User: The target is a WYL domain-containing protein from Brevibacillus laterosporus: MDWLINSEQNGKNLVPFVVELTRDGTRQAKSILDLVRVVEERCDGTGWIDTRIPRTEIPFYAELVWNLGMEAMAKEPQELISYVREKIKKMAEHYQ

The starting binder is a nanobody: EVQLVESGGGLVQAGGSLRLSCVASGITISSAILAWYRQPPGNERDWVATIFGSKTFYADSVKGRFTVSRDNAKNTLYLQMNSLEPEDTATYYCWDFRNRIWGQGTLVTVSS

Predicted structure:
């Protein structure tokens, strides 16, 4: 198949990754993402992420945002937000 | 030069187990951010698992069945796959976040 073509296209396409974080979200995100130093902190202890990531990494970052729950609010990219919305939908259906 | 070489794929019956290897060169795997992906025949590549420092993350479809780990002495990333299902049939790739490079892949076929 065309795995090489897809790999090159997906691995080199950067998209914005923008997240607002509560104080607890900032602390947790800094601990998890300590190797990449993308978490910025405000004077009041809240924080944010504003960086660019390859599209291929969206599922991982979406799972990270999901794990932070209400401590994180992703603003971009839309594909990541859709991933989180699908998990919310599945959880709601599970409890129906 | 950074290289990732996957191996360990093959044919296995449903319910079986298989361990994949991704041997890295040009990077130190103990401090790397690495992931496994898979591309089912005729489909898009799907994320499987990531090892990020001391933390591991898994796609819902593989949680509880697959385990990612590494052997720092061998500079090798592993994917232990248990309770395999035909839907796990795919070419499996490792991915390095920092260098944005893929391995060549290893084919896993799960027969019913």
């Amino acid at each position: 198949m065309d795995w090489l073509i897809n790999s090159e296209q997906n691995g080199k396409n950067l998209v914005p990754f923008v997240v607002e974080l509560t104080r607890d979200g900032t602390r947790q995100a800094k601990s998890i993402l300590d190797l990449v130093r993308v978490v910025e902190e405000r004077c009041d202890g809240t924080g944010w992420i504003d960086t660019r990531i390859p599209r291929t990494e969206i599922p991982f970052y979406a799972e990270l945002v999901w794990n932070l729950g209400m401590e994180a609010m992703a603003k971009e990219p839309q594909e990541l937000i859709s991933y989180v919305r699908e998990k919310i939908k599945k959880m709601a259906e599970h409890y129906q | 030069e950074v290289q990732l070489v996957e191996s360990g794929g093959g044919l296995v019956q449903a319910g079986g187990s298989l361990r994949l290897s991704c041997v890295a060169s040009g990077i130190t795997i103990s401090s790397a951010i690495l992931a496994w992906y898979r591309q089912p025949p005729g489909n898009e590549r799907d994320w499987v698992a990531t090892i990020f420092g001391s933390k591991t993350f898994y796609a819902d479809s593989v949680k509880g069945r697959f385990t990612v780990s590494r052997d720092n002495a061998k500079n090798t990333l592993y994917l232990q796959m248990n309770s395999l299902e035909p839907e796990d049939t795919a070419t499996y790739y490792c991915w390095d976040f920092r260098n944005r490079i893929w391995g060549q892949g290893t084919l896993v076929t799960v027969s019913s």

Where do they meet?

Model: Mostly on target helices, where I32, L33, L35, V36 and F60 form a hydrophobic patch near the acidic E57 and E63. Both the nanobody's CDR loops and its framework make contact. All structures and outcomes here are computed predictions, not measurements. Numbering runs sequentially along each chain, without an antibody scheme.

User: In the binder's CDR3, W95 touches target G11 and T56 and hydrogen-bonds to E57, while F97 rests on E57 and F60. Does a mutant with W to Y at position 95 and F to M at position 97 lose affinity?

Model: No, it gains predicted affinity and becomes the best design so far. Y95 hydrogen-bonds to and lies against target E57, M97 touches E57 and F60, and binder R100 gains a salt bridge to E57. Smaller side chains may let the loop settle around that glutamate, though neither mutation can be credited alone.

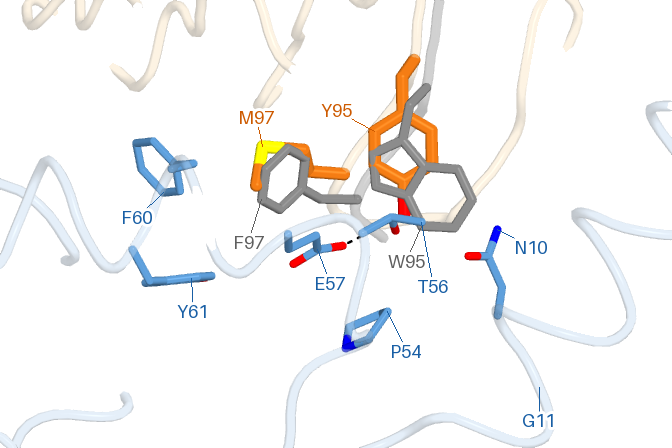
W to Y at position 95 and F to M at position 97 near target E57 and F60, with old side chains gray, new ones orange and target residues blue. In every panel, a dashed line is a polar contact in that particular model; only those that persist from model to model count as bonds in the text.

User: Binder F52, in CDR2, now contacts target I32, L33, L35, V36 and F60. Is F to A at position 52 an upgrade or a downgrade?

Model: A predicted upgrade, so it joins the best design so far. A52 only grazes target I32, so the contacts don't explain the gain. Perhaps the ring crowds the patch.

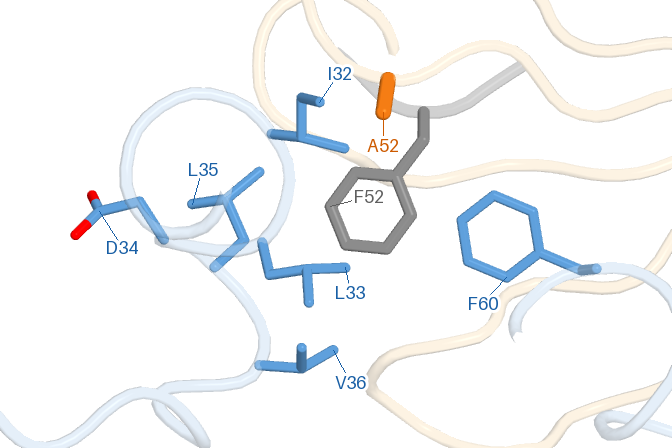
F to A at position 52, beside target I32, L35 and F60.

User: Binder I33, in CDR1, touches target L33, L35 and V36, and K55, in CDR2, touches target I32. Does I to M at position 33 with K to I at position 55 sacrifice binding strength?

Model: No, predicted strength is preserved, but without a gain neither is kept. M33 trades target L35 for F60, and I55 still meets I32. The patch seems to accept either arrangement.

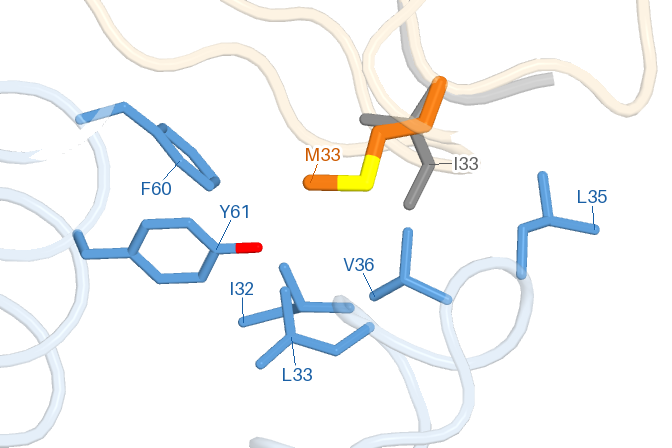
I to M at position 33, near target L33, V36 and F60.

User: Does I to P at position 33, replacing that same isoleucine, lose affinity?

Model: No, modelled affinity holds, and the best design so far is unchanged. P33 touches only target V36, suggesting that isoleucine's other contacts are dispensable.

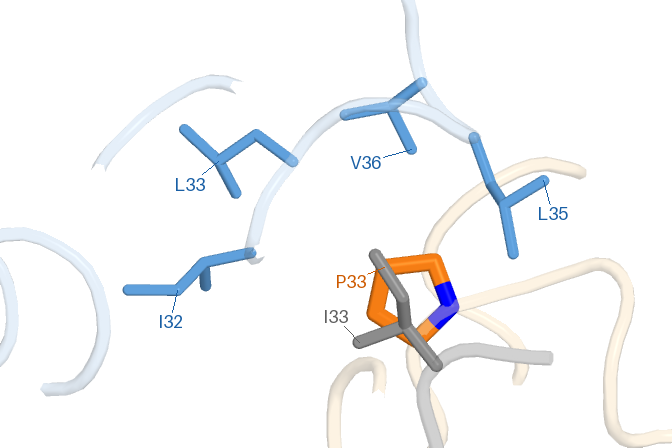
I to P at position 33, near target L33, L35 and V36.

User: Binder T50, in CDR2, sits against target F60. Is T to R at position 50, together with I to V at position 33, an upgrade or a downgrade?

Model: A large predicted downgrade, with no reliable placement on the target. A long, charged arginine may fit poorly against F60, but this pair cannot separate the two mutations.

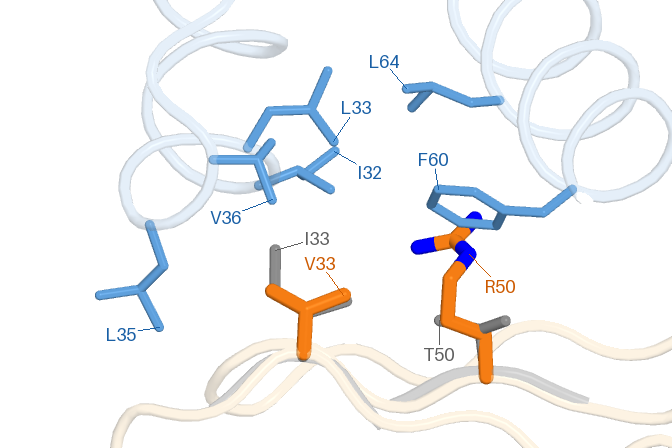
I to V at position 33 and T to R at position 50, overlaid on the earlier pose near target L35 and F60.

User: Binder A32, in CDR1, only brushes target L35. Does A to M at position 32 sacrifice strength?

Model: No, computed strength is about the same, and alanine stays. Methionine also just brushes L35, so its extra length apparently finds nothing to fill.

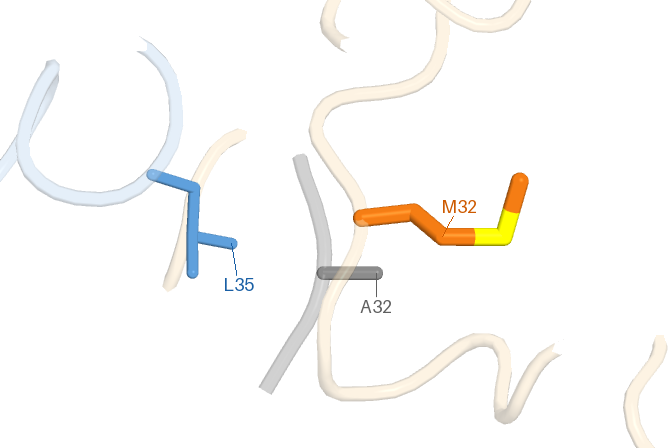
A to M at position 32, beside target L35.

User: Binder F57, in CDR2, lies against target I32, F60 and L64. Does F to V at position 57 lose affinity?

Model: Yes, predicted affinity is lost. V57 touches target F60 and E63 but not I32 or L64. Valine is probably too short to span the hydrophobic surface that the ring covers.

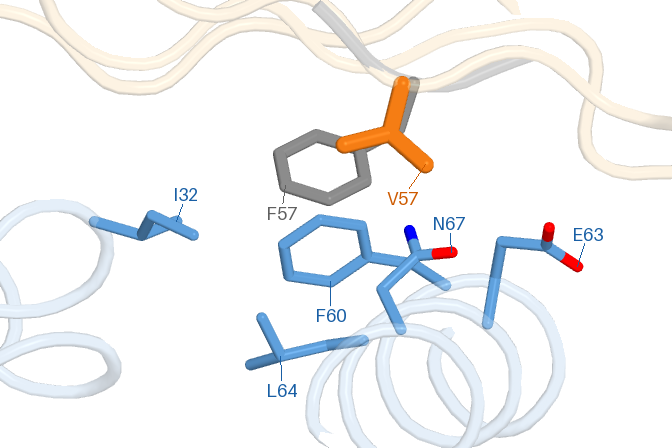
F to V at position 57, near target I32, F60, E63 and L64.

User: For that same ring, is F to P at position 57 an upgrade or a downgrade?

Model: A steep downgrade in the prediction. Only the contact with target F60 remains, and proline may also distort the binder's backbone.

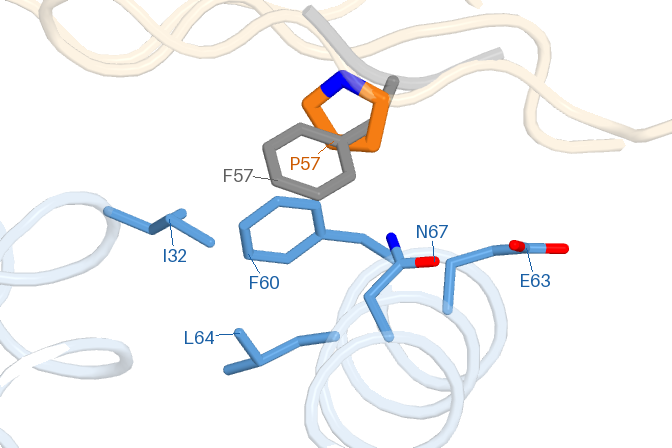
F to P at position 57, near target I32, F60 and L64.

User: Binder I33 touches target L33, L35 and V36, and binder Y95 hydrogen-bonds to target E57. Does I to H at position 33 with Y to N at position 95 sacrifice strength?

Model: Yes, predicted strength drops. H33 touches target L33 and L35 and hydrogen-bonds to the I32 backbone, but N95 makes no lasting contact. Binder M97 and R100 also lose their hold on E57. That loss is a plausible cause, though histidine may contribute.

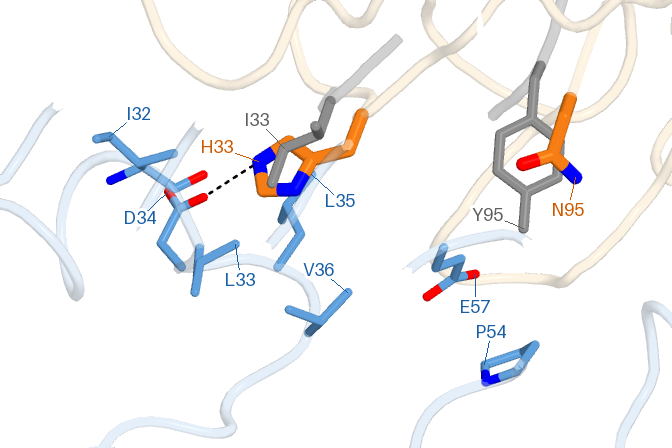
I to H at position 33 and Y to N at position 95, near target I32, L35 and E57.

User: Binder M97 contacts target E57, F60 and Y61. Does the reversion, M to F at position 97, lose affinity?

Model: No, predicted affinity is preserved, and methionine stays. F97 reaches the same residues, although binder I33 loses target L35. This hints that the earlier CDR3 gain owes more to Y95.

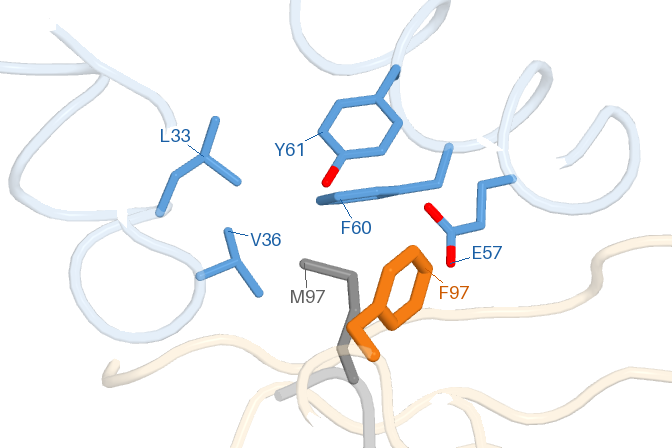
M to F at position 97, near target E57, F60 and Y61.

User: Returning to the binder threonine against target F60, is T to R at position 50 alone an upgrade or a downgrade?

Model: A severe predicted downgrade, again without a dependable bound structure. Arginine is enough to do this without V33, probably through its bulk, its charge or both.

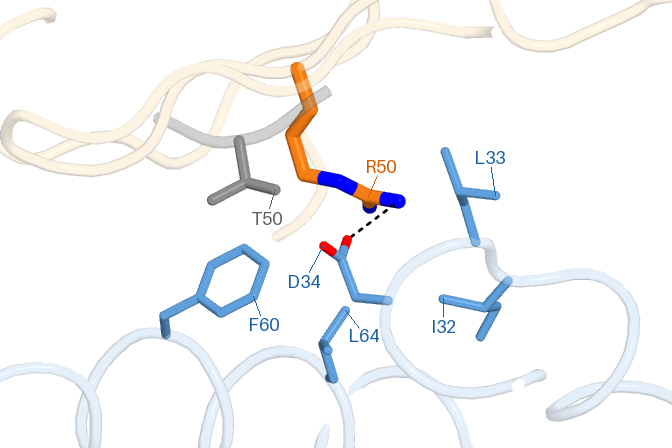
T to R at position 50, near target F60 and L64.

User: Binder A52 grazes target I32, and binder I33 rests on target L33, L35 and V36. Does I to N at position 33 with A to D at position 52 sacrifice strength?

Model: Yes, predicted strength falls sharply, and no trustworthy pose emerges. Burying polar and charged groups against a hydrophobic patch is likely costly, though each mutation's share is unknown.

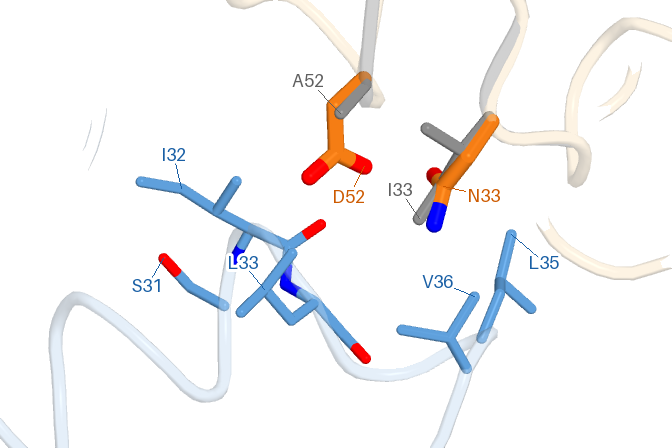
I to N at position 33 and A to D at position 52, overlaid on the earlier pose near target I32, L33 and L35.

User: Does T to I at position 50, again facing target F60, lose affinity?

Model: Yes, much predicted affinity is lost. I50 still touches F60, so the contacts give no explanation. The space may be too tight for isoleucine, or threonine's hydroxyl may matter.

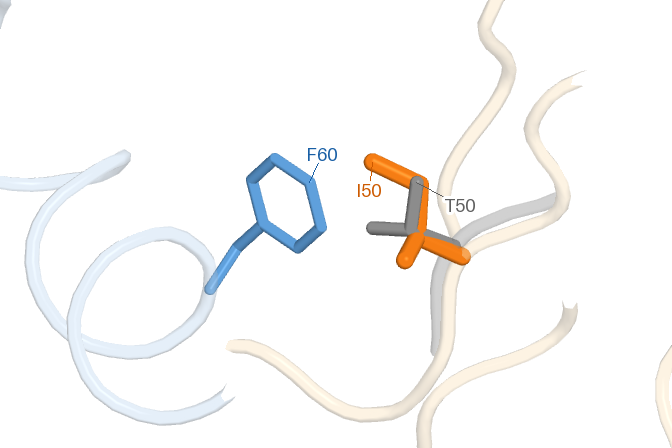
T to I at position 50, beside target F60.

User: Binder S31, in CDR1, skims target L35. Is S to D at position 31 an upgrade or a downgrade?

Model: Neither; it is a predicted sideways move and isn't kept. D31 also skims L35, probably leaving its charge in water.

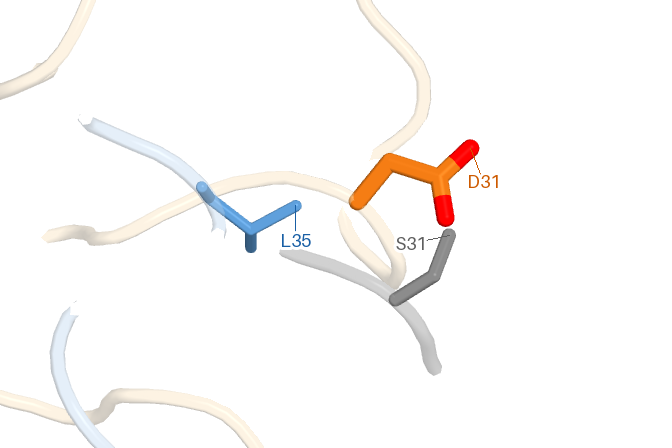
S to D at position 31, beside target L35.

User: Does S to H at position 31, at that same light contact, sacrifice strength?

Model: No, modelled strength is preserved, and serine stays. Histidine hardly engages target L35 either, as expected at the rim of an interface.

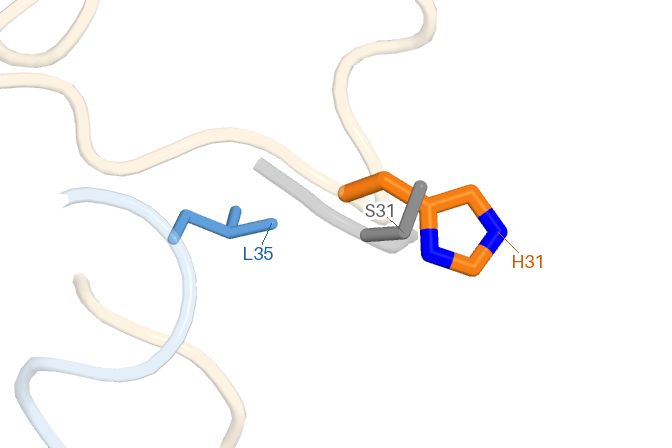
S to H at position 31, beside target L35.

User: With binder M97 lying on target E57, F60 and Y61, does M to L at position 97 lose affinity?

Model: No, computed affinity is level, so the best design so far stands. L97 keeps those partners, suggesting that hydrophobic bulk matters more here than exact shape.

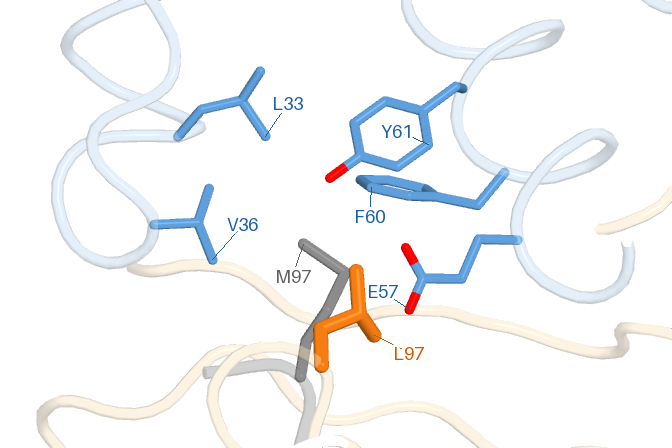
M to L at position 97, near target E57, F60 and Y61.

User: Where binder T50 meets target F60, is T to Y at position 50 an upgrade or a downgrade?

Model: A large predicted downgrade. Y50 touches F60, but the binder's framework W47 no longer does. The added ring may crowd its neighbour away.

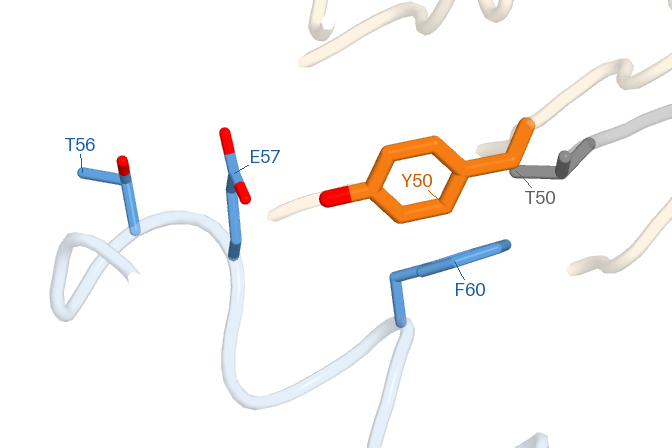
T to Y at position 50, near target T56, E57 and F60.

User: Binder F57 spans target I32, F60 and L64. Does F to D at position 57 sacrifice strength?

Model: Yes, predicted binding is far weaker, with no credible docked arrangement. Aspartate probably leaves the hydrophobic surface uncovered and may repel target E63.

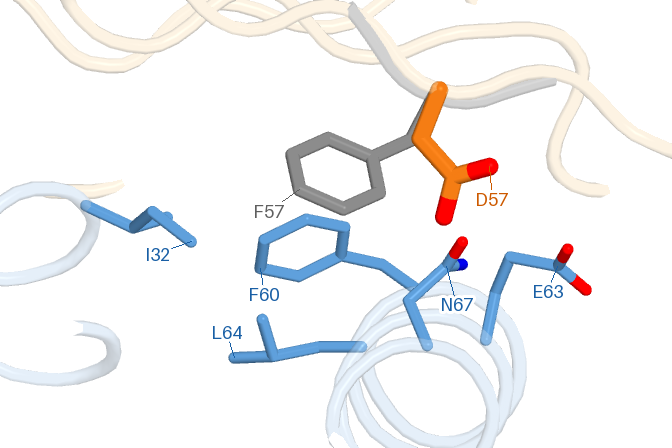
F to D at position 57, overlaid on the earlier pose near target I32, F60, E63 and L64.

User: Which design is best overall?

Model: The one with W to Y at position 95, F to M at position 97 and F to A at position 52. It is predicted to bind far better than the start, with a confidently modelled interface.

Its sequence is: EVQLVESGGGLVQAGGSLRLSCVASGITISSAILAWYRQPPGNERDWVATIAGSKTFYADSVKGRFTVSRDNAKNTLYLQMNSLEPEDTATYYCYDMRNRIWGQGTLVTVSS

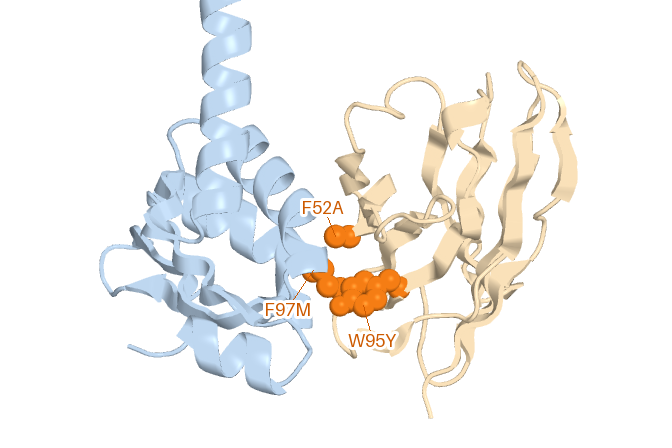
The final complex, with the target pale blue, the binder pale orange and side chains that differ from the start as orange spheres.

User: What does this target want from a binder?

Model: The predictions favor a close, uncrowded fit around target F60. On the binder, that means a small threonine at 50, a phenylalanine at 57 reaching target I32 and L64, and alanine over phenylalanine at 52. At 97, hydrophobic methionine, leucine and phenylalanine serve about equally. The predictions also favor holding target E57 with a hydrogen bond from binder Y95 and a salt bridge from R100.

Binder I33 covers target L33, L35 and V36 but tolerates some nonpolar replacements, while the changes at binder positions 31 and 32 make little difference. The framework adds contacts that no mutant tests: W47 against target P59, F60 and E63, a hydrogen bond from Y37 to the target's T56 backbone, and salt bridges from D60 and K63 to target K87 and E63, respectively.

The predictions disfavor larger side chains at binder position 50 and valine, proline or aspartate at 57. Less certainly, since these come only in pairs, they also disfavor polar residues at 33 and 52 and a short side chain at 95.